User: The target is a STAS domain-containing protein from Oceanospirillales, possibly just one domain of it: MNVSANPTETTATLVAINAQQARLSGRLDRLTGKALIQQGRSLIAKAGTQWQVDLADVSHSSSVGIALLVDWQRYSQNKNITLELLNVPSKMKDVIEFSGLTAFLKLN

The starting binder is a nanobody: QVQLQESGGGLVQPGGSLRLSCAASGSTFSEGIFGWYRQPPGKQREWVATILGVDNPLYADSVKGRFAISRDNAKNTVYLQMNDLKPEDTAVYYCNAILLNGKSWGQGTQVTVSS

Co-folded model of the target and the binder:
Amino acid sequence: MNVSANPTETTATLVAINAQQARLSGRLDRLTGKALIQQGRSLIAKAGTQWQVDLADVSHSSSVGIALLVDWQRYSQNKNITLELLNVPSKMKDVIEFSGLTAFLKLN
Amino acid sequence: QVQLQESGGGLVQPGGSLRLSCAASGSTFSEGIFGWYRQPPGKQREWVATILGVDNPLYADSVKGRFAISRDNAKNTVYLQMNDLKPEDTAVYYCNAILLNGKSWGQGTQVTVSS
Repeated sequence: MNVSANPTETTATLVAINAQQARLSGRLDRLTGKALIQQGRSLIAKAGTQWQVDLADVSHSSSVGIALLVDWQRYSQNKNITLELLNVPSKMKDVIEFSGLTAFLKLN
Repeated sequence: QVQLQESGGGLVQPGGSLRLSCAASGSTFSEGIFGWYRQPPGKQREWVATILGVDNPLYADSVKGRFAISRDNAKNTVYLQMNDLKPEDTAVYYCNAILLNGKSWGQGTQVTVSS
């Protein structure tokens, strides 16, 4: 059975680029959020002193995406690992600012 | 369209406690991000606390250990328990919400801590 390339249109993925950097892509929804929490925590735990996540390819995030970033930031802080958010989409920044999370997520 | 209504403000002496409520109506509550802000007299509105998802609270440094944000999904209500109140906590307190389809502010409730 041939599977055409379709899952990335509706399902978010987190892909490691190297030990200190990953890319989050696609649609963040309630069904994928729990698995992505654990995937990110595993990468953060292995990163040493800093971990970067590139958000340029996030197509949809809602409140689920913000909760994911908050979880990763708390986890990173507890491990003394610096989390860095790269290329945050403007709509996601808007939600972060409205929710009072700009300082916590270090987007100043 | 979500409407938010704060209640529970009032006059209290330093060291006292108040619990603020923020009732949401007219829309689905369950996956929203809710927060409390305050505007002290003559100052800009400042962030106080946010609650995400199920049980994920965050606090401004100035209120950590004294304030607690919580939510009751069955009652579509967010709470701010304020303990050990100080004169600098005097402000109009606003709740806000982000739901899947929109943002909303409440109209505010006055908290006055009189020395």

Where do they meet?

Reply: The nanobody covers a mostly helical surface, where the target's hydrophobic Ile66, Val70, Val95, Phe98, Leu101 and Phe104 lie alongside its polar Arg30, Ser63 and Arg74. All structures here are predicted, and each outcome comes from comparing computed interfaces, with nothing measured. Numbering is sequential along each chain and follows no antibody scheme. Each step mutates the template, meaning the best nanobody so far.

User: What does Ile33Phe/Leu58Val/Asn96Leu do, with one mutation in each CDR?

Reply: Computed binding goes down sharply. Phe33 trades the target's Ile66 for Val95, Val58 no longer reaches its Val70 and Arg74, and Leu96 cannot make asparagine's hydrogen bond to its Phe98 backbone. Unmutated binder residues lose packing too, and no single mutation can be blamed.

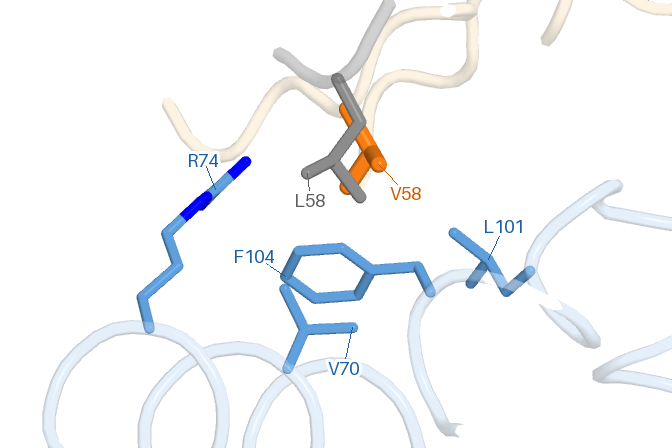
Leu58Val is shown with the old side chain in gray, the new one in orange, and target Val70, Arg74, Leu101 and Phe104 in blue. Only one of the repeated predictions is pictured each time, with dashes for its possible hydrogen bonds; the text goes by what most predictions agree on, which may be fewer bonds.

User: And Glu31Gln/Ile33Val/Asn56Ile, in CDR1 and CDR2?

Reply: Computed binding goes down. Neutral Gln31 gives up the salt bridge to target Arg30 and the backbone hydrogen bond to target Ser63. The shorter Val33 loses target Ile66, and Ile56 has no polar group to bond with target Arg74. Any of these losses could contribute.

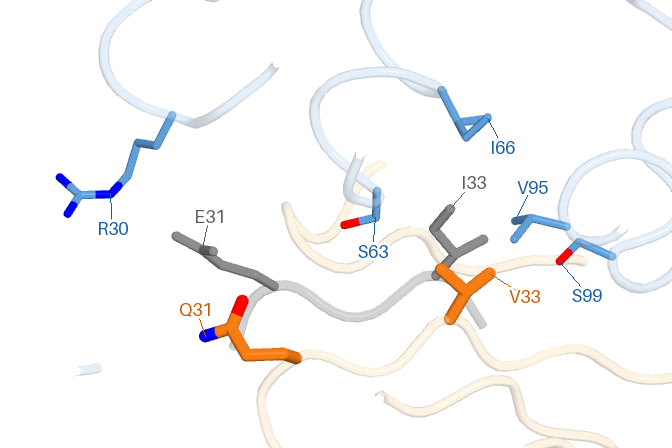
Ile33Val and Glu31Gln are shown near target Arg30, Ser63 and Ile66.

User: What about Ile33Tyr/Leu52Ser/Asn56Asp, in the same loops?

Reply: It sends computed binding far down. The nanobody cannot be placed reliably, so its new contacts are unknown. The original residues meet target Ser63, Ile66, Ala67, Val70 and Arg74, and changing size, polarity and charge together may be more than that stretch tolerates.

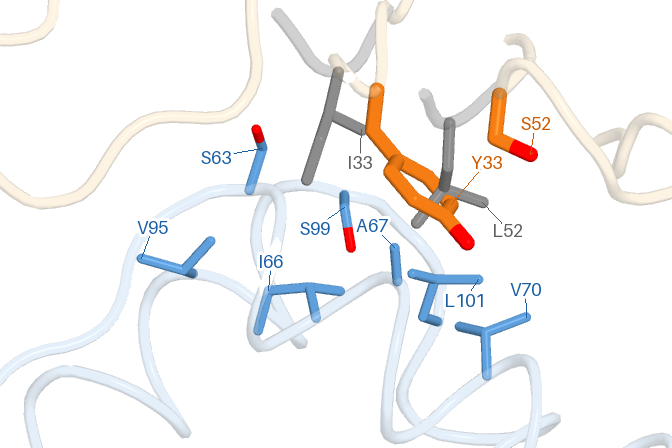
Ile33Tyr and Leu52Ser appear with target Ser63, Ile66, Ala67 and Val70.

User: How does Leu58Gln fare alone?

Reply: Computed binding drops. Glutamine at this CDR2 position still lies against target Leu101 and Phe104 but loses Val70 and Arg74. A polar amide is probably a poor match for this largely hydrophobic patch.

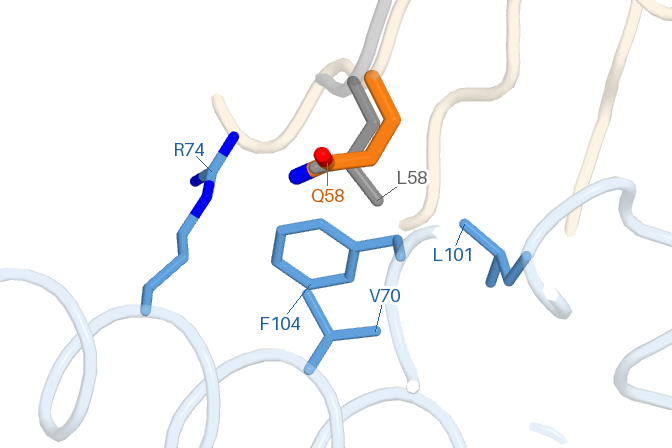
Leu58Gln is drawn among target Val70, Arg74, Leu101 and Phe104.

User: What happens with Ile98Tyr, in CDR3?

Reply: Computed binding goes up, and this design replaces the starting one as the template. Tyrosine keeps isoleucine's contacts with target Val95 and Phe98, extends to Lys91 and Asp94, and hydrogen-bonds to Asp94. The gain could come from the broad ring, its hydroxyl or both.

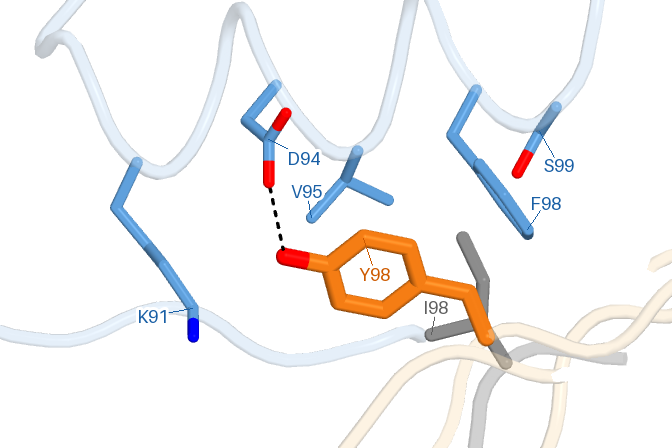
Ile98Tyr is shown beside target Lys91, Asp94, Val95 and Phe98.

User: And if Tyr98Phe removes that hydroxyl?

Reply: Computed binding stays about level, and the template keeps tyrosine. Phenylalanine loses target Lys91 and the hydrogen bond, yet still rests against target Asp94, Val95 and Phe98. That suggests the ring supplies most of the benefit.

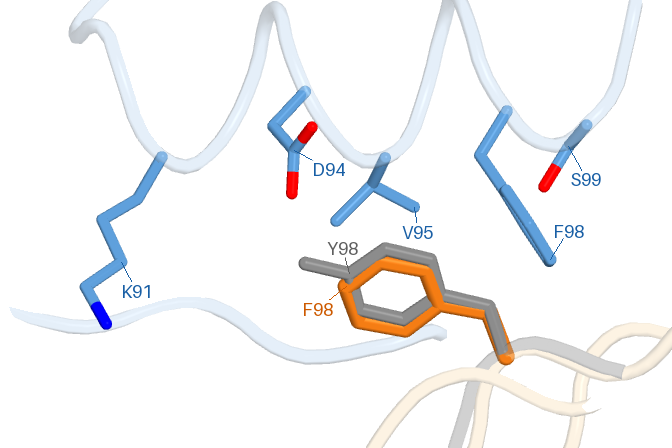
Tyr98Phe appears with target Lys91, Asp94, Val95 and Phe98.

User: What does Glu31Leu do in CDR1?

Reply: It leaves computed binding about the same, so Glu31 stays. Leucine replaces the salt bridge to target Arg30 with packing and keeps the backbone hydrogen bond to target Ser63, while binder Tyr98 loses its packing against target Asp94. The charge at position 31 seems dispensable, perhaps because an exposed salt bridge competes with water.

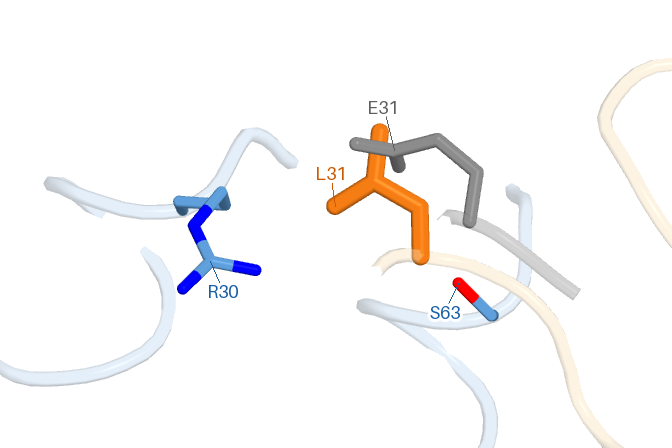
Glu31Leu is drawn next to target Arg30 and Ser63.

User: What about Gly53Pro/Leu58Val/Asn101Gly, across CDR2 and CDR3?

Reply: Computed binding goes up, and all three mutations join Tyr98 in the template. Pro53 only grazes target Ser63 and Ala67. Val58 sits against target Leu101 and Phe104, giving up Val70 and Arg74, and binder position 101 has no lasting contact before or after. Binder Tyr98 also loses its hold on target Asp94.

These contacts do not explain the gain. Proline may stiffen CDR2, or glycine may ease a turn in CDR3, but this step cannot separate the mutations.

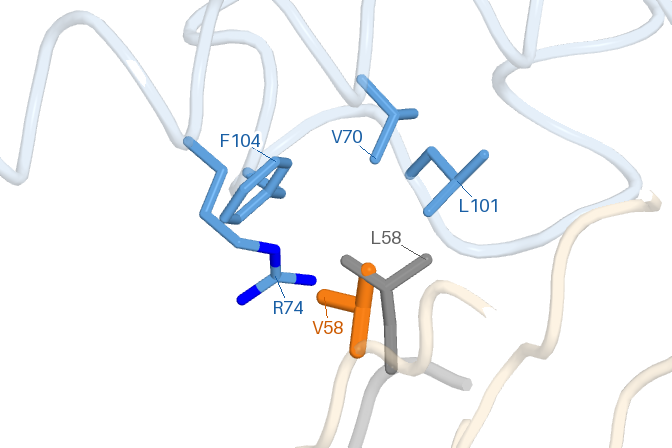
Leu58Val is shown with target Val70, Arg74, Leu101 and Phe104.

User: How does Val58Ile/Asn96Arg/Tyr98Trp compare with that template?

Reply: Computed binding falls steeply. The contacts give no clear reason: Ile58 adds target Val70, Trp98 adds target Ser62 and Ser63, and Arg96 keeps the hydrogen bond to the target's Phe98 backbone. One possibility is that a long, charged arginine is costly to bury at the base of CDR3.

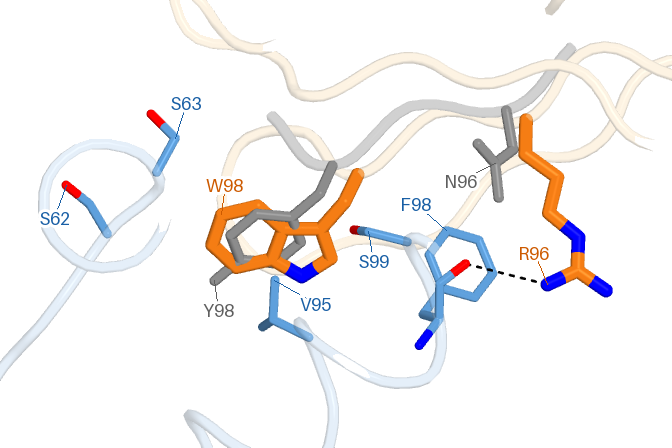
Tyr98Trp and Asn96Arg appear near target Ser62, Ser63, Val95 and Phe98.

User: And Leu52Gln/Asn56Leu/Ser104Val?

Reply: This step takes computed binding down. In CDR2, Gln52 loses target Ile66, while Leu56 exchanges a hydrogen bond to target Arg74 for packing against Val70, Asp71 and Arg74. Binder position 104, in CDR3, only brushes target Phe98 either way. Binder Glu31 gains a salt bridge to target Arg30, but the swapped polarity in CDR2 may outweigh it.

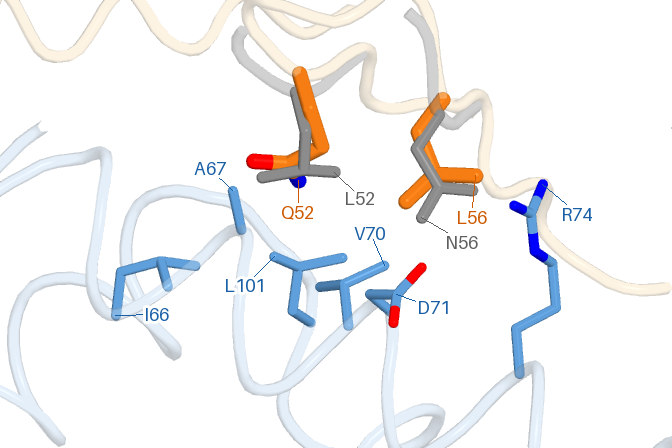
Leu52Gln and Asn56Leu are drawn with target Ile66, Ala67, Val70, Asp71 and Arg74.

User: What comes of Lys103Phe, in CDR3?

Reply: Computed binding hardly moves, and the template keeps lysine. Lysine forms a salt bridge with target Asp94 and leans on target Phe98, whereas phenylalanine packs against both and against Val95. Binder Trp47 also gains a hydrogen bond to the target's Ser99 backbone. The gains may roughly offset the lost charge pair.

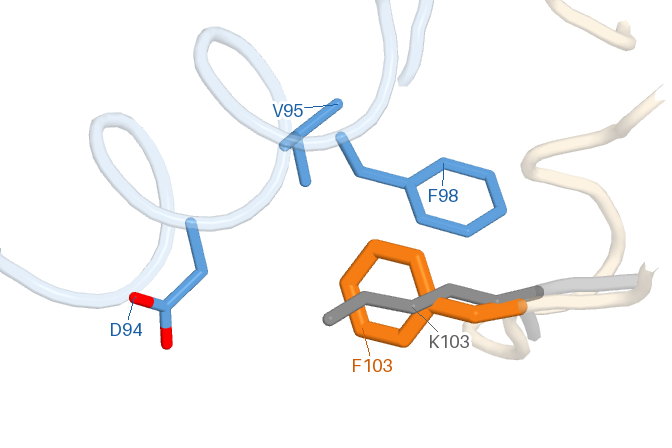
Lys103Phe is shown beside target Asp94, Val95 and Phe98.

User: What about Thr50Phe/Asn56Asp/Tyr98Ser?

Reply: Computed binding goes down a long way, and no dependable pose emerges. In the template, CDR2's Thr50 hydrogen-bonds to the target's Ser99 backbone and touches its Leu101. Phenylalanine cannot make that bond and may crowd the spot, Asp56 adds a charge, and Ser98 removes the ring. Their separate effects are unknown.

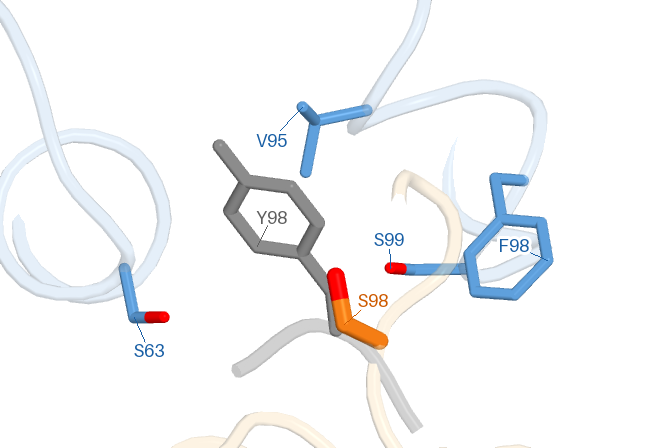
Tyr98Ser is laid onto the template's pose, with target Ser63, Val95, Phe98 and Ser99.

User: And Pro57Ala/Val58Ile/Gly101Asp, in CDR2 and CDR3?

Reply: Computed binding declines, which the contacts do not account for. Ala57 keeps the backbone hydrogen bond to target Arg74, Ile58 adds target Val70, and binder Asp101 and Glu31 gain salt bridges to target Lys91 and Arg30, respectively. A cost in loop shape could be hidden behind the added contacts.

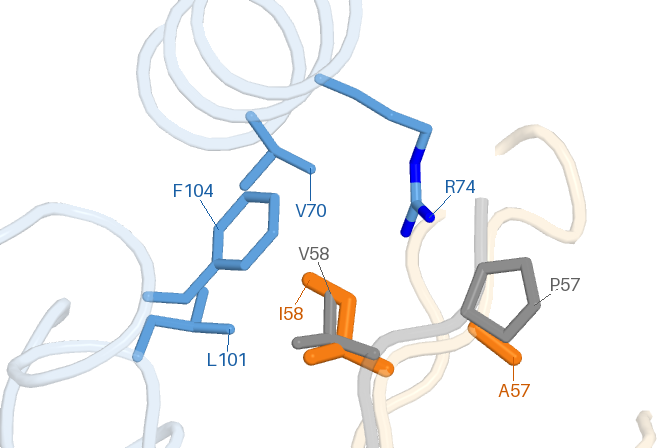
Val58Ile and Pro57Ala appear with target Val70, Arg74, Leu101 and Phe104.

User: What does Pro57Ala do by itself?

Reply: Computed binding is essentially unchanged, and Pro57 stays. The bond to target Arg74 uses the binder's backbone, so alanine makes it too, and binder Glu31 again pairs with target Arg30. The previous drop therefore probably involves Val58Ile, Gly101Asp or the combination.

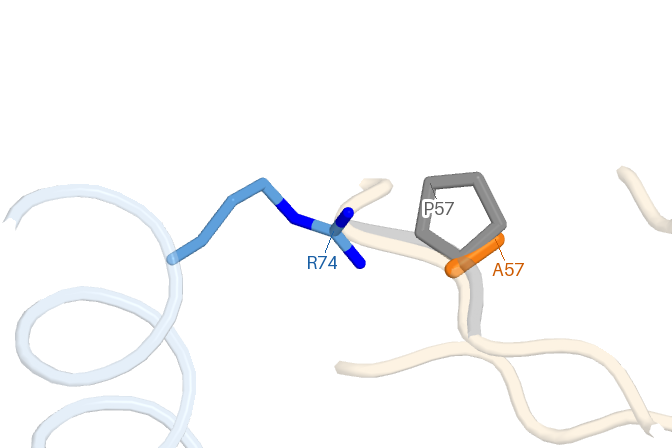
Pro57Ala is drawn next to target Arg74.

User: How about Val58Ala, next door?

Reply: Here computed binding goes down. Valine packs against target Leu101 and Phe104, while alanine merely skims target Arg74 and Leu101. A lone methyl group seems too small to cover the patch.

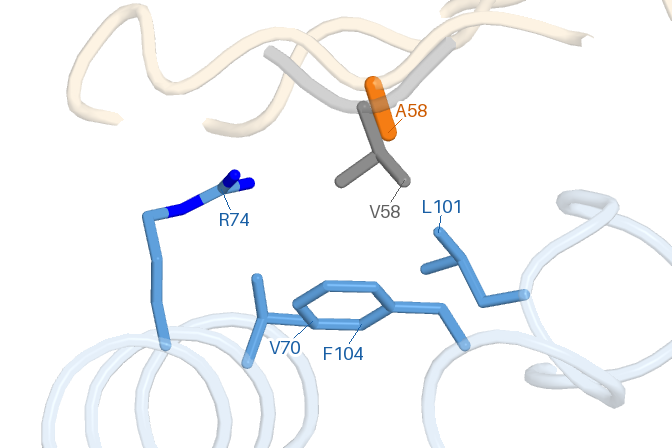
Val58Ala is shown among target Val70, Arg74, Leu101 and Phe104.

User: And Lys103Leu?

Reply: Computed binding holds roughly steady, leaving the template as it is. Leucine loses the salt bridge to target Asp94 but still touches target Phe98. Binder Tyr98 trades target Phe98 for Ser63, and binder Trp47 bonds to the target's Ser99 backbone. As with phenylalanine, the charge at position 103 looks optional.

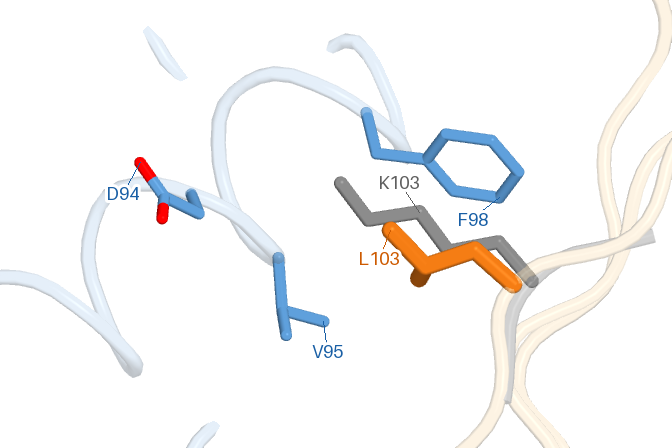
Lys103Leu appears beside target Asp94, Val95 and Phe98.

User: What is the effect of Tyr98Leu?

Reply: It lowers computed binding. Leucine touches target Val95 and Phe98 just as tyrosine does, so the partners alone do not explain it. A flat ring probably fits them better than a branched chain, consistent with the earlier gain over isoleucine.

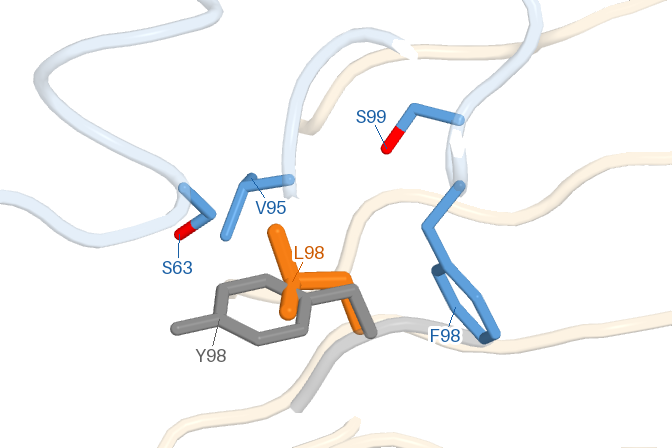
Tyr98Leu is drawn with target Ser63, Val95, Phe98 and Ser99.

User: And Tyr98Trp alone?

Reply: Computed binding is about the same, so tyrosine remains. Tryptophan also covers target Val95 and Phe98, supporting a general preference for aromatics here. The steep fall with Val58Ile/Asn96Arg/Tyr98Trp thus probably comes from the other mutations or from combining them.

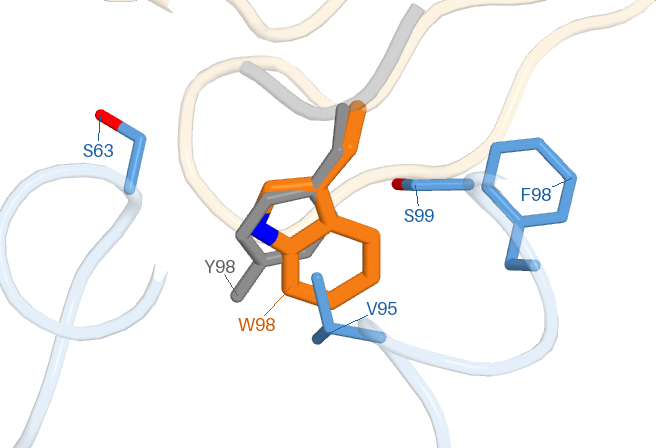
Tyr98Trp is shown near target Ser63, Val95, Phe98 and Ser99.

User: Which design comes out best overall?

Reply: It is the one carrying Gly53Pro/Leu58Val/Ile98Tyr/Asn101Gly, with a confidently predicted interface and computed binding far above that of the start: QVQLQESGGGLVQPGGSLRLSCAASGSTFSEGIFGWYRQPPGKQREWVATILPVDNPVYADSVKGRFAISRDNAKNTVYLQMNDLKPEDTAVYYCNAYLLGGKSWGQGTQVTVSS

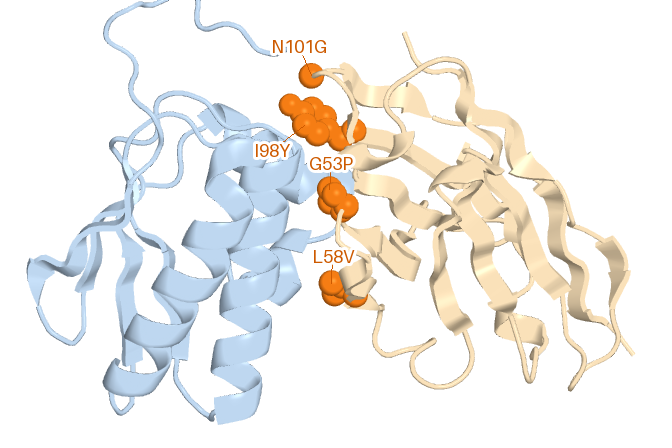
The whole complex is shown with the target in pale blue, the binder in pale orange and the mutated side chains as orange spheres.

User: What does this target want from a binder?

Reply: The predictions favor an aromatic ring at binder position 98, against target Val95 and Phe98. Tyrosine, phenylalanine and tryptophan serve similarly, while isoleucine and leucine do less well. At binder position 58 they favor a medium hydrophobic side chain, such as valine or leucine, over glutamine or alanine to cover target Leu101 and Phe104. Isoleucine there appears only in combinations that lower computed binding. Pro53, Val58 and Gly101 are favored as a set.

The modelled interface also rests on binder Ile33 and Leu52 around target Ile66, and on binder Asn56 bonding to target Arg74. Binder Tyr37, Thr50 and Asn96 hydrogen-bond to the target backbone from Phe98 to Gly100, with framework Trp47 and Trp105 packed alongside. The predictions lean toward keeping 33 and 52 aliphatic and 50, 56 and 96 small, neutral and polar, though those positions change only in groups and the framework is untested.

Charges at binder positions 31 and 103 appear replaceable by hydrophobic packing, and extra contacts alone do not ensure higher computed binding. The changes to avoid are removing the ring at 98, putting a tiny or polar side chain at 58 and, more tentatively, adding bulk at 50 or 96.